# Shaping a nanobody against a BON domain-containing protein

The target was a BON domain-containing protein from Desulfocurvibacter africanus, or possibly one domain of it: MNDEVKKLAAIIEHMTSMARKHAASHCELGWWVVLCGGALEPDDFDQRERMRERLVELVRELGIPLQEHVWVWDELNQAQLVVGRFPSYEQAMDKAELLSERIKNVCDGVAVRVMQELEEGRG

The starting binder was a nanobody of 115 residues: EVQLVESGGGLVQAGESLRLSCAASGSTSGISMMGWYRQPPGKQREGVAAIFTFSGRYYAESVKGRFAISKANAKNTVYLQMNSLRPEDTAVYYCKVLRNYYFYWGQGTQVTVSS

The predicted pose of the binder on its target:
């Protein structure tokens, strides 16, 4: 008898703990929609600049408002420009899907992804 | 409208150091990248160093290990510390920023390294 109650209590405690962690993270930081441009050559400063400039030009041409003014530093050598911020993952994903559809009709090699907002500072 | 003012250039001997500063003023909200470029005598302008939001930094191969880019927080001021200077570092050094969709350039500051 008490085994079933103990199992249920453990499951509830685990789910409550996960929900608390998720809610705390979600309430303090938002979610970014990020445009990811083409690869950046590790040893070619001017190529890296041209790739970032192309991404900025795309954003301008598409009329996407830039409110965050943030480049995500990516040690994997890919230009990553924040183009939106939302309070929830689901809202960010909805926007990312709409934006992906617009981009695939205009430009190859640019992807849209969602990530949690980074805290300002040392980054 | 962003105004950029470079300072700290001058004449030095090979092996010495200089520190360049670039202050952005005017409409400075929305700056996401600041960097340094240089134009050697009779050559095309080339990239030297850039710094991005969240402290990403990138350098040209010719200056790695000798130059360091940094910025002052909450300000729109970027620095270039230039150590172990060589005669081939002689150039006009320009500050460049990306604000919103557009790039802005400073007036340039001369750095001359004598042997």
């Amino acid at each position: 008898m008490n085994d079933e109650v103990k199992k249920l209590a453990a499951i509830i405690e685990h789910m409550t703990s996960m929900a608390r962690k998720h809610a705390a993270s979600h309430c303090e930081l938002g979610w970014w929609v990020v445009l990811c441009g083409g690869a950046l050559e590790p040893d070619d400063f001017d190529q890296r600049e041209r790739m970032r400039e192309r991404l900025v030009e795309l954003v301008r041409e598409l009329g996407i408002p830039l409110q965050e003014h943030v480049w995500v530093w990516d040690e994997l050598n890919q230009a990553q420009l924040v183009v939106g911020r939302f309070p929830s993952y689901e809202q960010a994903m909805d926007k990312a899907e709409l934006l992906s559809e617009r981009i695939k009709n205009v430009c190859d090699g640019v992807a849209v992804r969602v990530m949690q907002e980074l805290e300002e500072g040392r980054g | 409208e962003v105004q950029l003012v470079e300072s700290g250039g001058g004449l030095v001997q090979a092996g010495e150091s200089l520190r360049l500063s670039c202050a952005a003023s005017g409409s400075t909200s929305g700056i996401s990248m600041m960097g340094w470029y240089r134009q050697p005598p009779g050559k095309q302008r080339e990239g030297v160093a850039a710094i991005f939001t969240f402290s990403g930094r990138y350098y040209a191969e010719s200056v790695k290990g000798r130059f360091a880019i940094s910025k002052a927080n909450a300000k729109n001021t970027v620095y270039l510390q230039m150590n172990s200077l060589r005669p081939e570092d002689t150039a006009v050094y320009y500050c460049k920023v990306l604000r919103n969709y557009y790039f802005y350039w400073g007036q340039g500051t001369q750095v001359t390294v004598s042997s």

Residues are numbered sequentially along each chain, not by an antibody scheme. The site on the target combined a helical face, carrying Phe45, Val56 and the charged Arg48, Glu49, Arg52 and Glu53, with strands and loops that offered the nonpolar Trp32, Val70, Trp71, Trp73 and Leu118. The nanobody met it with its three binding loops, CDR1 to CDR3, and part of its framework.

Every structure and every effect on binding here was computed, not measured. Each mutant was built on the best design up to that point, the working design, and compared with it.

## The loops and their footing on the target

The first mutant changed the binder's Phe52 to Asn and Asn100 to Asp, and it ranked about level with the start. Phe52 had rested against the target's Arg52, Trp71 and Trp73, while Asn100 had hydrogen-bonded to its His69. Asn52 only grazed the target's Glu68 and His69, and Asp100 found no lasting partner. The nanobody also sat differently, so the tie did not show that the old contacts were dispensable. Neither substitution was kept.

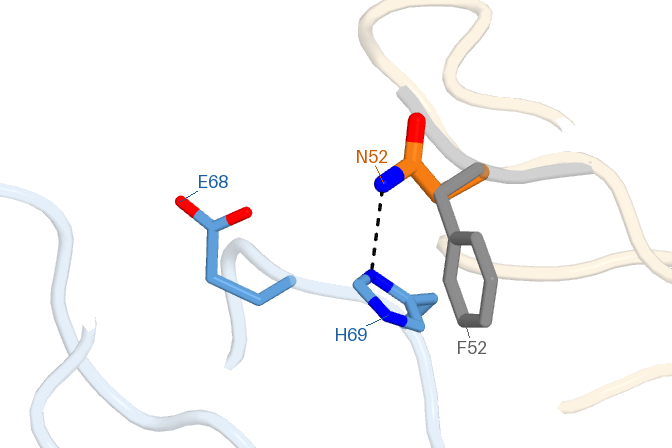
Phe52 to Asn near target Glu68 and His69, with the old binder overlaid on the new pose, the old side chain gray, the new one orange and target residues blue. Here and below, any dashes link polar atoms that lie close in one sampled model; a bond that most other predictions lack is treated as absent in the text.

With Lys96 to Asn in CDR3, predicted affinity decreased sharply. The lysine had formed salt bridges with the target's Glu49 and Glu53, and the mutant could not be placed reliably. A shorter, neutral side chain was probably a poor match for that acidic patch.

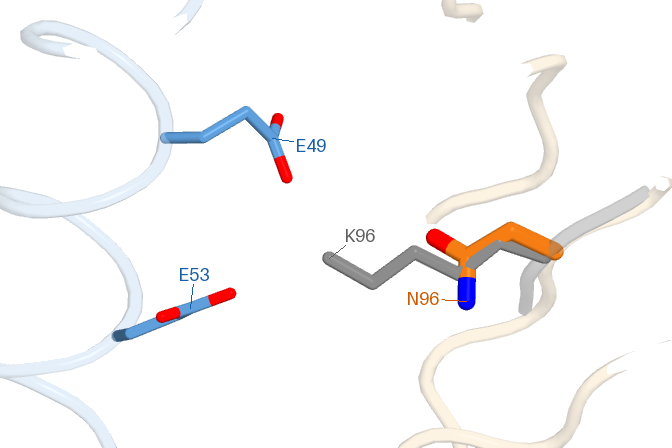
Lys96 to Asn, overlaid on the earlier pose beside target Glu49 and Glu53.

Phe54 to Tyr, in CDR2, was predicted to impair binding severely. The phenylalanine had nestled among the target's Trp32, Val70, Leu118, Glu119 and Glu120. Tyrosine adds only a hydroxyl, yet no convincing complex emerged, perhaps because this partly nonpolar niche had no room or partner for it.

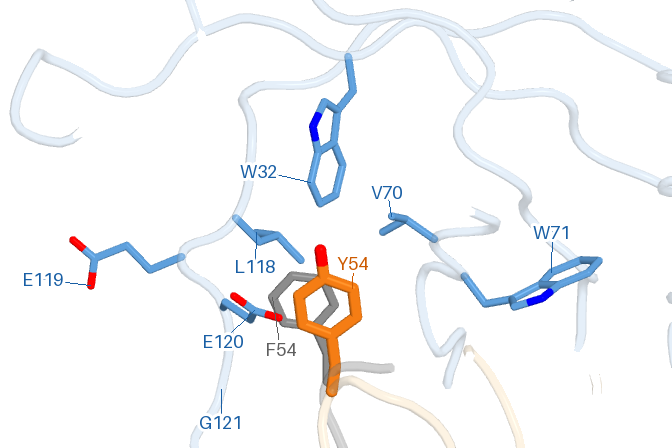
Phe54 to Tyr among target Trp32, Val70, Leu118 and Glu120.

Pairing Tyr58 to Val with Phe103 to Tyr gave a mutant that ranked far worse. The binder's Tyr58 had hydrogen-bonded to the target backbone at Pro42 and Asp44 and leaned on Pro42, Phe45 and Arg48, while Phe103 had lain against the target's Glu53. Valine lacks tyrosine's reach and hydroxyl, but the mutant's placement was uncertain, and this result alone could not separate the substitutions.

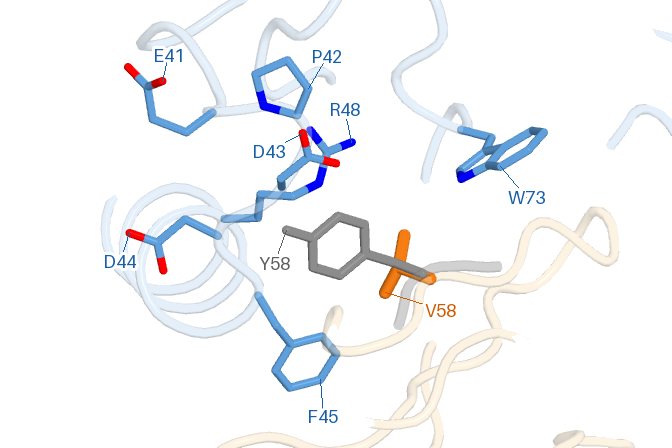
Tyr58 to Val beside target Pro42, Asp44, Phe45 and Arg48.

For Gly30 to Arg in CDR1, computed binding went down steeply, leaving no dependable pose. Glycine had only brushed the target's His69, so lost contacts did not explain the drop. The loop may have needed glycine's flexibility or small size.

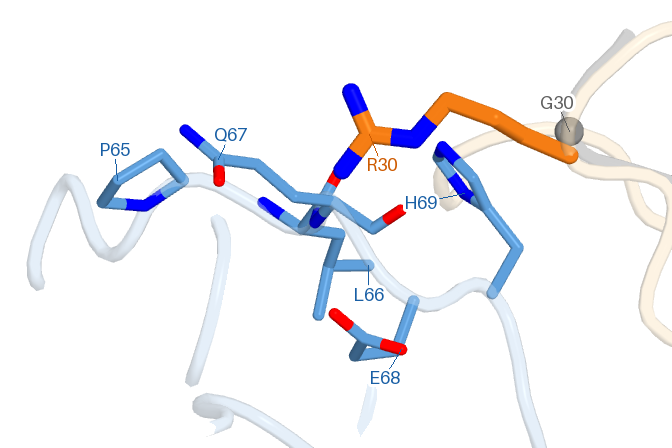
Gly30 to Arg, overlaid on the earlier pose near target residues Pro65 to His69.

The Phe54 to Leu mutant was expected to be a much weaker binder. Leucine kept the position hydrophobic, but the nanobody had no well-defined seat. Together with the tyrosine result, this suggested that the surface around the target's Trp32, Val70 and Leu118 preferred a flat, unadorned ring.

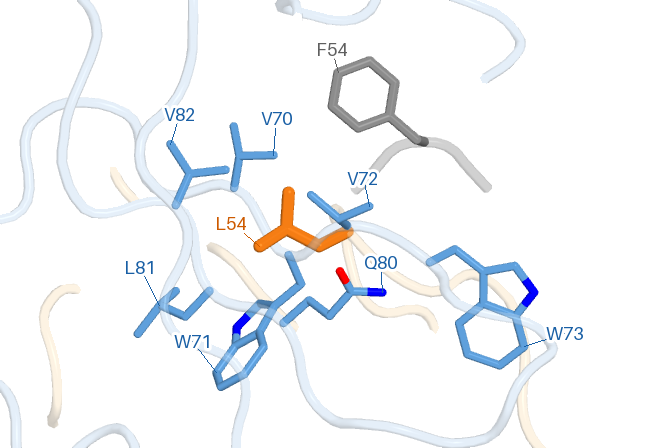
Phe54 to Leu, overlaid on the earlier pose with target Val70, Trp71 and Trp73.

Combining Phe54 to Leu with Tyr101 to Arg also ranked far worse. In CDR3, Tyr101 had covered the target's Val59, Arg60 and Leu66, hydrogen-bonding to the backbone of Ile64 and, through its own backbone, to Arg60. No trustworthy new contacts could be read. Since Leu54 was already so costly alone, the pair said little about arginine.

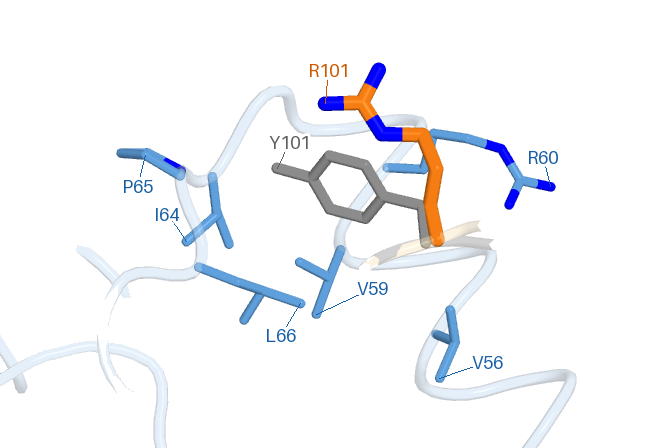
Tyr101 to Arg, overlaid on the earlier pose near target Val59, Arg60 and Leu66.

Tyr101 to His, made on its own, greatly decreased predicted affinity and left the binding mode unresolved. Histidine's polar ring may have been a poor replacement against the target's nonpolar Val59 and Leu66. The starting sequence remained the working design.

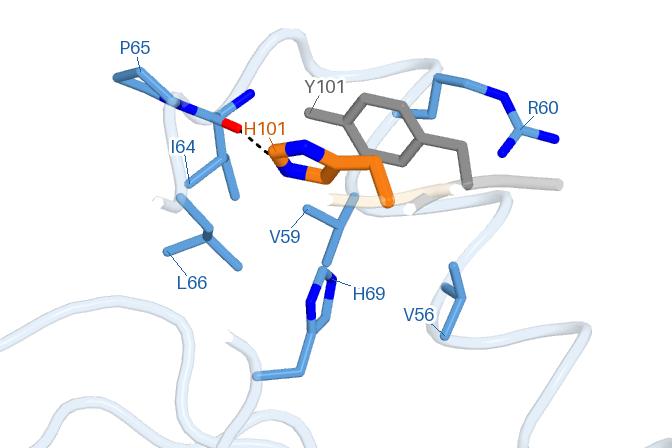
Tyr101 to His beside target Val59, Arg60, Ile64 and Leu66.

## Along the charged helix

Two CDR2 substitutions, Phe52 to Tyr and Tyr58 to Asp, were together predicted to improve binding. Tyr52 preserved the ring's contacts with the target's Arg52, Trp71 and Trp73 and added a hydrogen bond to Glu49. Asp58 gave up the old bonds to the target backbone, but formed salt bridges with Arg48 and Arg52 while touching Phe45 and Trp73.

Nearby, the binder's Tyr59 gained a backbone hydrogen bond to target Arg48, and its Ala60 met target Phe45, although the binder's Tyr37, Thr53 and Asn100 lost contacts. Better pairing with the helix's charges plausibly outweighed those losses, though neither substitution could take the credit alone. Both entered the working design.

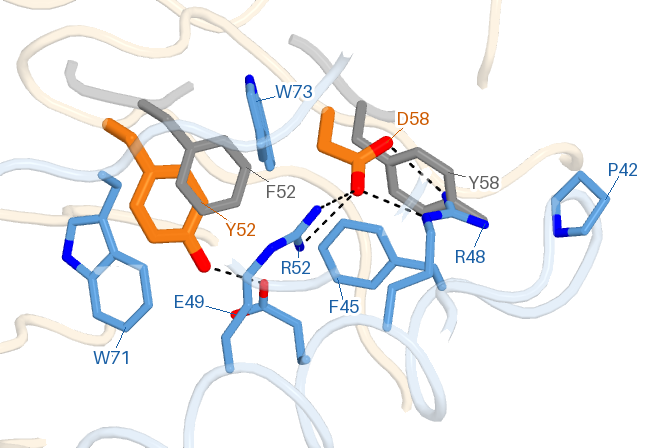
Tyr58 to Asp and Phe52 to Tyr with target Phe45, Arg48, Glu49, Arg52, Trp71 and Trp73.

When Phe103 to Tyr was tried by itself, computed binding went up, and the substitution was carried forward. Both rings lay against the target's Glu53, so the contacts offered no clear reason, though a hydroxyl might suit such polar surroundings. The result also pointed to Val58 as the likelier problem in the earlier pair, with the caveat that CDR2 had since changed.

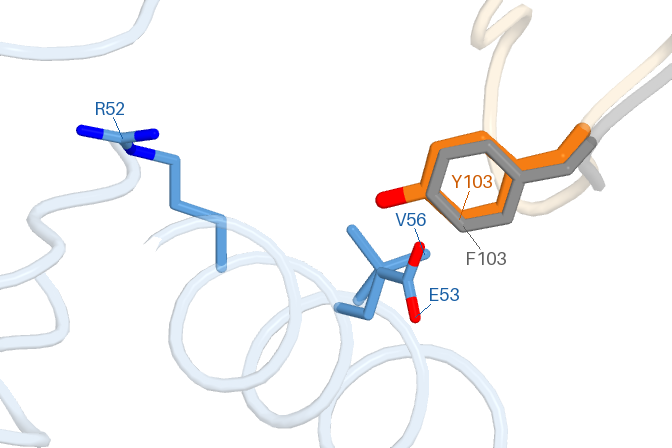
Phe103 to Tyr beside target Arg52, Glu53 and Val56.

## CDR1 and CDR2, from strand to helix

Ser32 to Ala in CDR1 left predicted affinity essentially unchanged. Alanine still touched the target's His69 but lost serine's hydrogen bond to Trp71. That bond apparently contributed little, as can happen when water is an equally good partner. The working design kept serine.

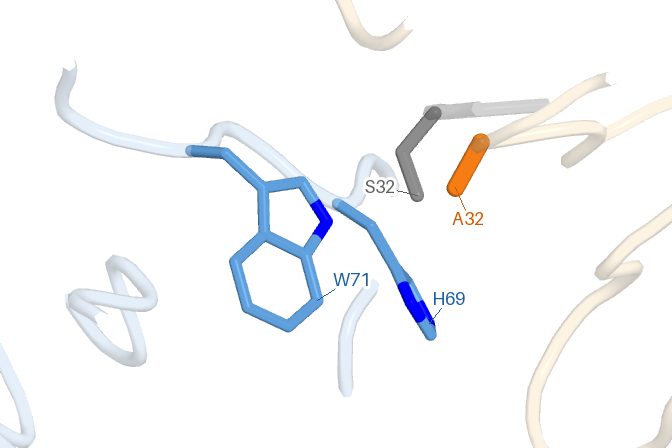
Ser32 to Ala next to target His69 and Trp71.

A mutant carrying Gly30 to Tyr and Asp58 to Arg was expected to be a far weaker binder. Tyr30 settled against the target's His69. Arg58 found a salt bridge with target Asp74, but put a positive charge beside Arg48 and Arg52, the aspartate's former partners. The contacts gained by the binder's Tyr59 and Ala60 vanished, and its Tyr52 left target Trp73. Repulsion was a likely contributor, although replacing Gly30 had been costly before and could have mattered again.

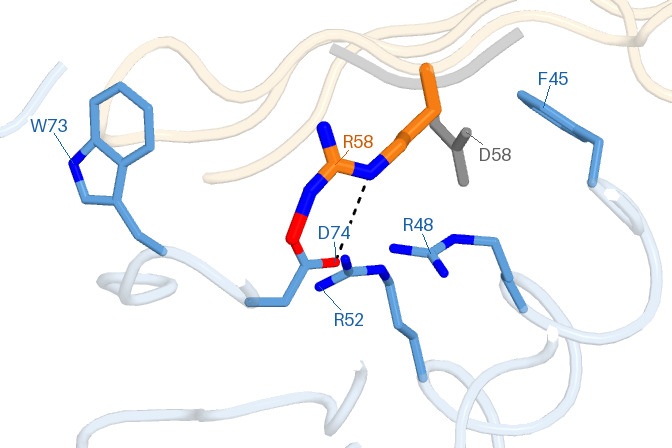
Asp58 to Arg among target Phe45, Arg48, Arg52, Trp73 and Asp74.

Changing the binder's Tyr52 to Val was predicted to impair binding. Valine still reached the target's Arg52, Trp71 and Trp73, but could not hydrogen-bond to Glu49, and the backbone bond from binder Tyr101 to target Arg60 also went. New packing by the binder's Met33 and Thr53 did not compensate. In this pose, tyrosine's ring, its hydroxyl or both seemed to matter.

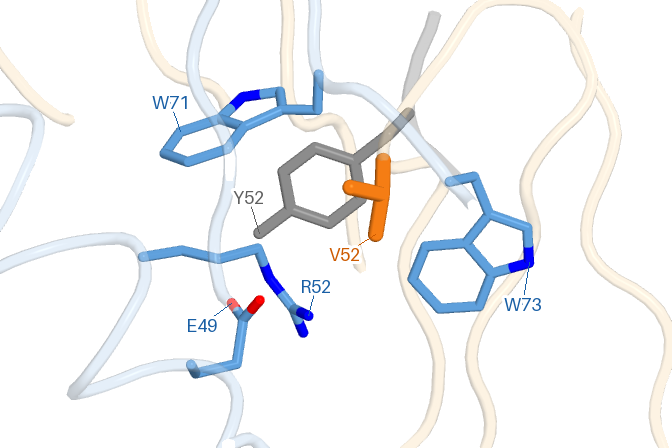
Tyr52 to Val with target Glu49, Arg52, Trp71 and Trp73.

Computed binding also went down with Asp58 to Met. Methionine lay along the target's Phe45, Arg48 and Glu49, but the salt bridges were gone, as were the contacts from the binder's Tyr59 and Ala60. Despite some gains elsewhere, nonpolar packing appeared to be worth less here than a negative charge facing the arginines. Tyr52 and Asp58 both stayed.

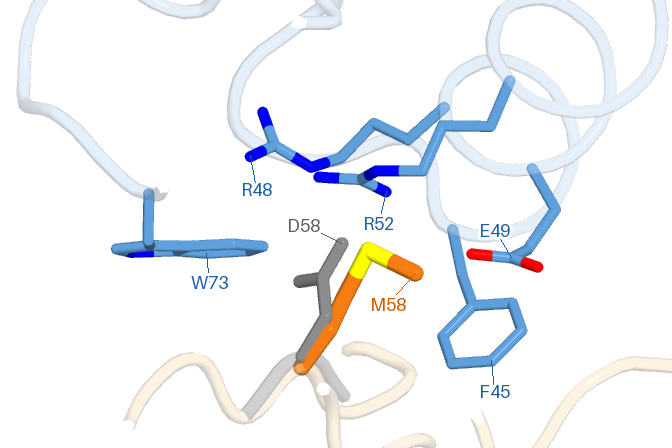
Asp58 to Met beside target Phe45, Arg48, Glu49 and Arg52.

## Around the rim of the site

Ser55 to Asn in CDR2 made no appreciable difference to the ranking and was not adopted. Neither side chain held a consistent contact with the target, so exchanging one small polar group for another presumably had little to disturb.

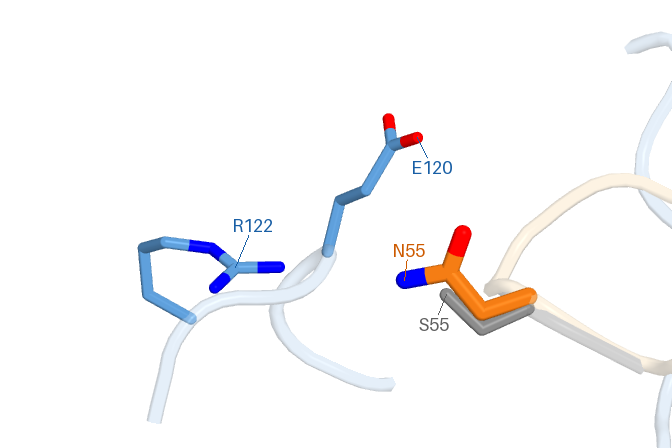
Ser55 to Asn with target Glu120 and Arg122.

With Tyr101 to Thr, predicted affinity increased, and threonine joined the working design. It retained the contacts with the target's Val59, Arg60 and Leu66 and the backbone hydrogen bond to Arg60, while shedding tyrosine's bonds to the backbone of Ile64 and Leu66. Histidine's poor showing was therefore unlikely to reflect simply a smaller size or the loss of those bonds. Threonine's compact, methyl-bearing shape may have fitted better, but the contacts alone did not account for the gain.

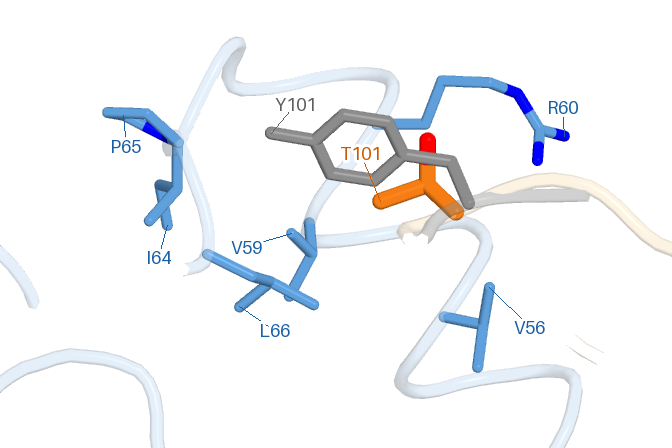
Tyr101 to Thr beside target Val59, Arg60, Ile64 and Leu66.

The Ser32 to Thr mutant ranked worse and was set aside. Threonine touched the target's Glu68 as well as His69, and hydrogen-bonded to His69 instead of Trp71. Meanwhile, the binder's Thr53 lost its bonds to the target backbone at His69 and Trp71, and its Thr101 slipped off target Val59. Because alanine had been tolerated, the extra bulk was a likelier cause than the missing serine bond.

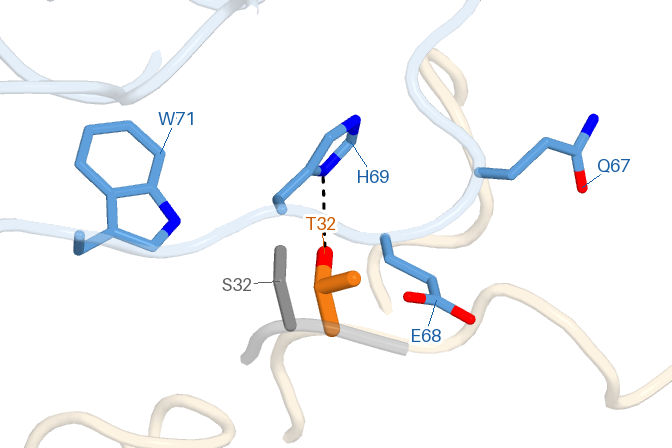
Ser32 to Thr near target Gln67, Glu68, His69 and Trp71.

## The interface as a whole

The best design overall carried Phe52 to Tyr, Tyr58 to Asp, Tyr101 to Thr and Phe103 to Tyr: EVQLVESGGGLVQAGESLRLSCAASGSTSGISMMGWYRQPPGKQREGVAAIYTFSGRDYAESVKGRFAISKANAKNTVYLQMNSLRPEDTAVYYCKVLRNTYYYWGQGTQVTVSS

It ranked far better than the starting nanobody, and its interface was predicted with confidence.

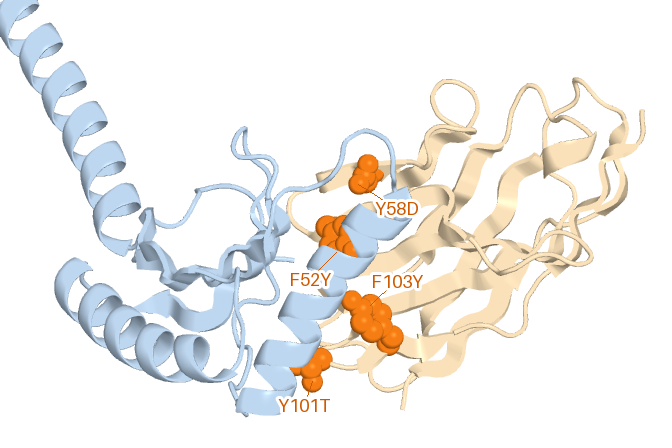
The final complex, with the target pale blue, the binder pale orange and the side chains that differ from the start as orange spheres.

Along the target's helix, the predictions favored complementary charges and polar groups: binder Asp58 facing target Arg48 and Arg52, binder Lys96 facing target Glu53, and binder Tyr52 bonding to target Glu49 while resting on Trp71 and Trp73. Tyrosine was also preferred to phenylalanine at binder position 103, against the target's Glu53 and Val56.

On the nonpolar patches, they favored particular shapes. Binder position 54 did best with phenylalanine against the target's Trp32, Val70 and Leu118, whereas position 101 did best with a compact threonine against its Val59, Arg60 and Leu66. CDR1 fared best staying small, with glycine at 30 and serine or alanine at 32.

The binder changes that the predictions argued against were removing the charge at 58 or 96, and probably reversing it at 58, along with tyrosine or leucine at 54, valine at 52, histidine at 101 and added bulk at 30 or 32.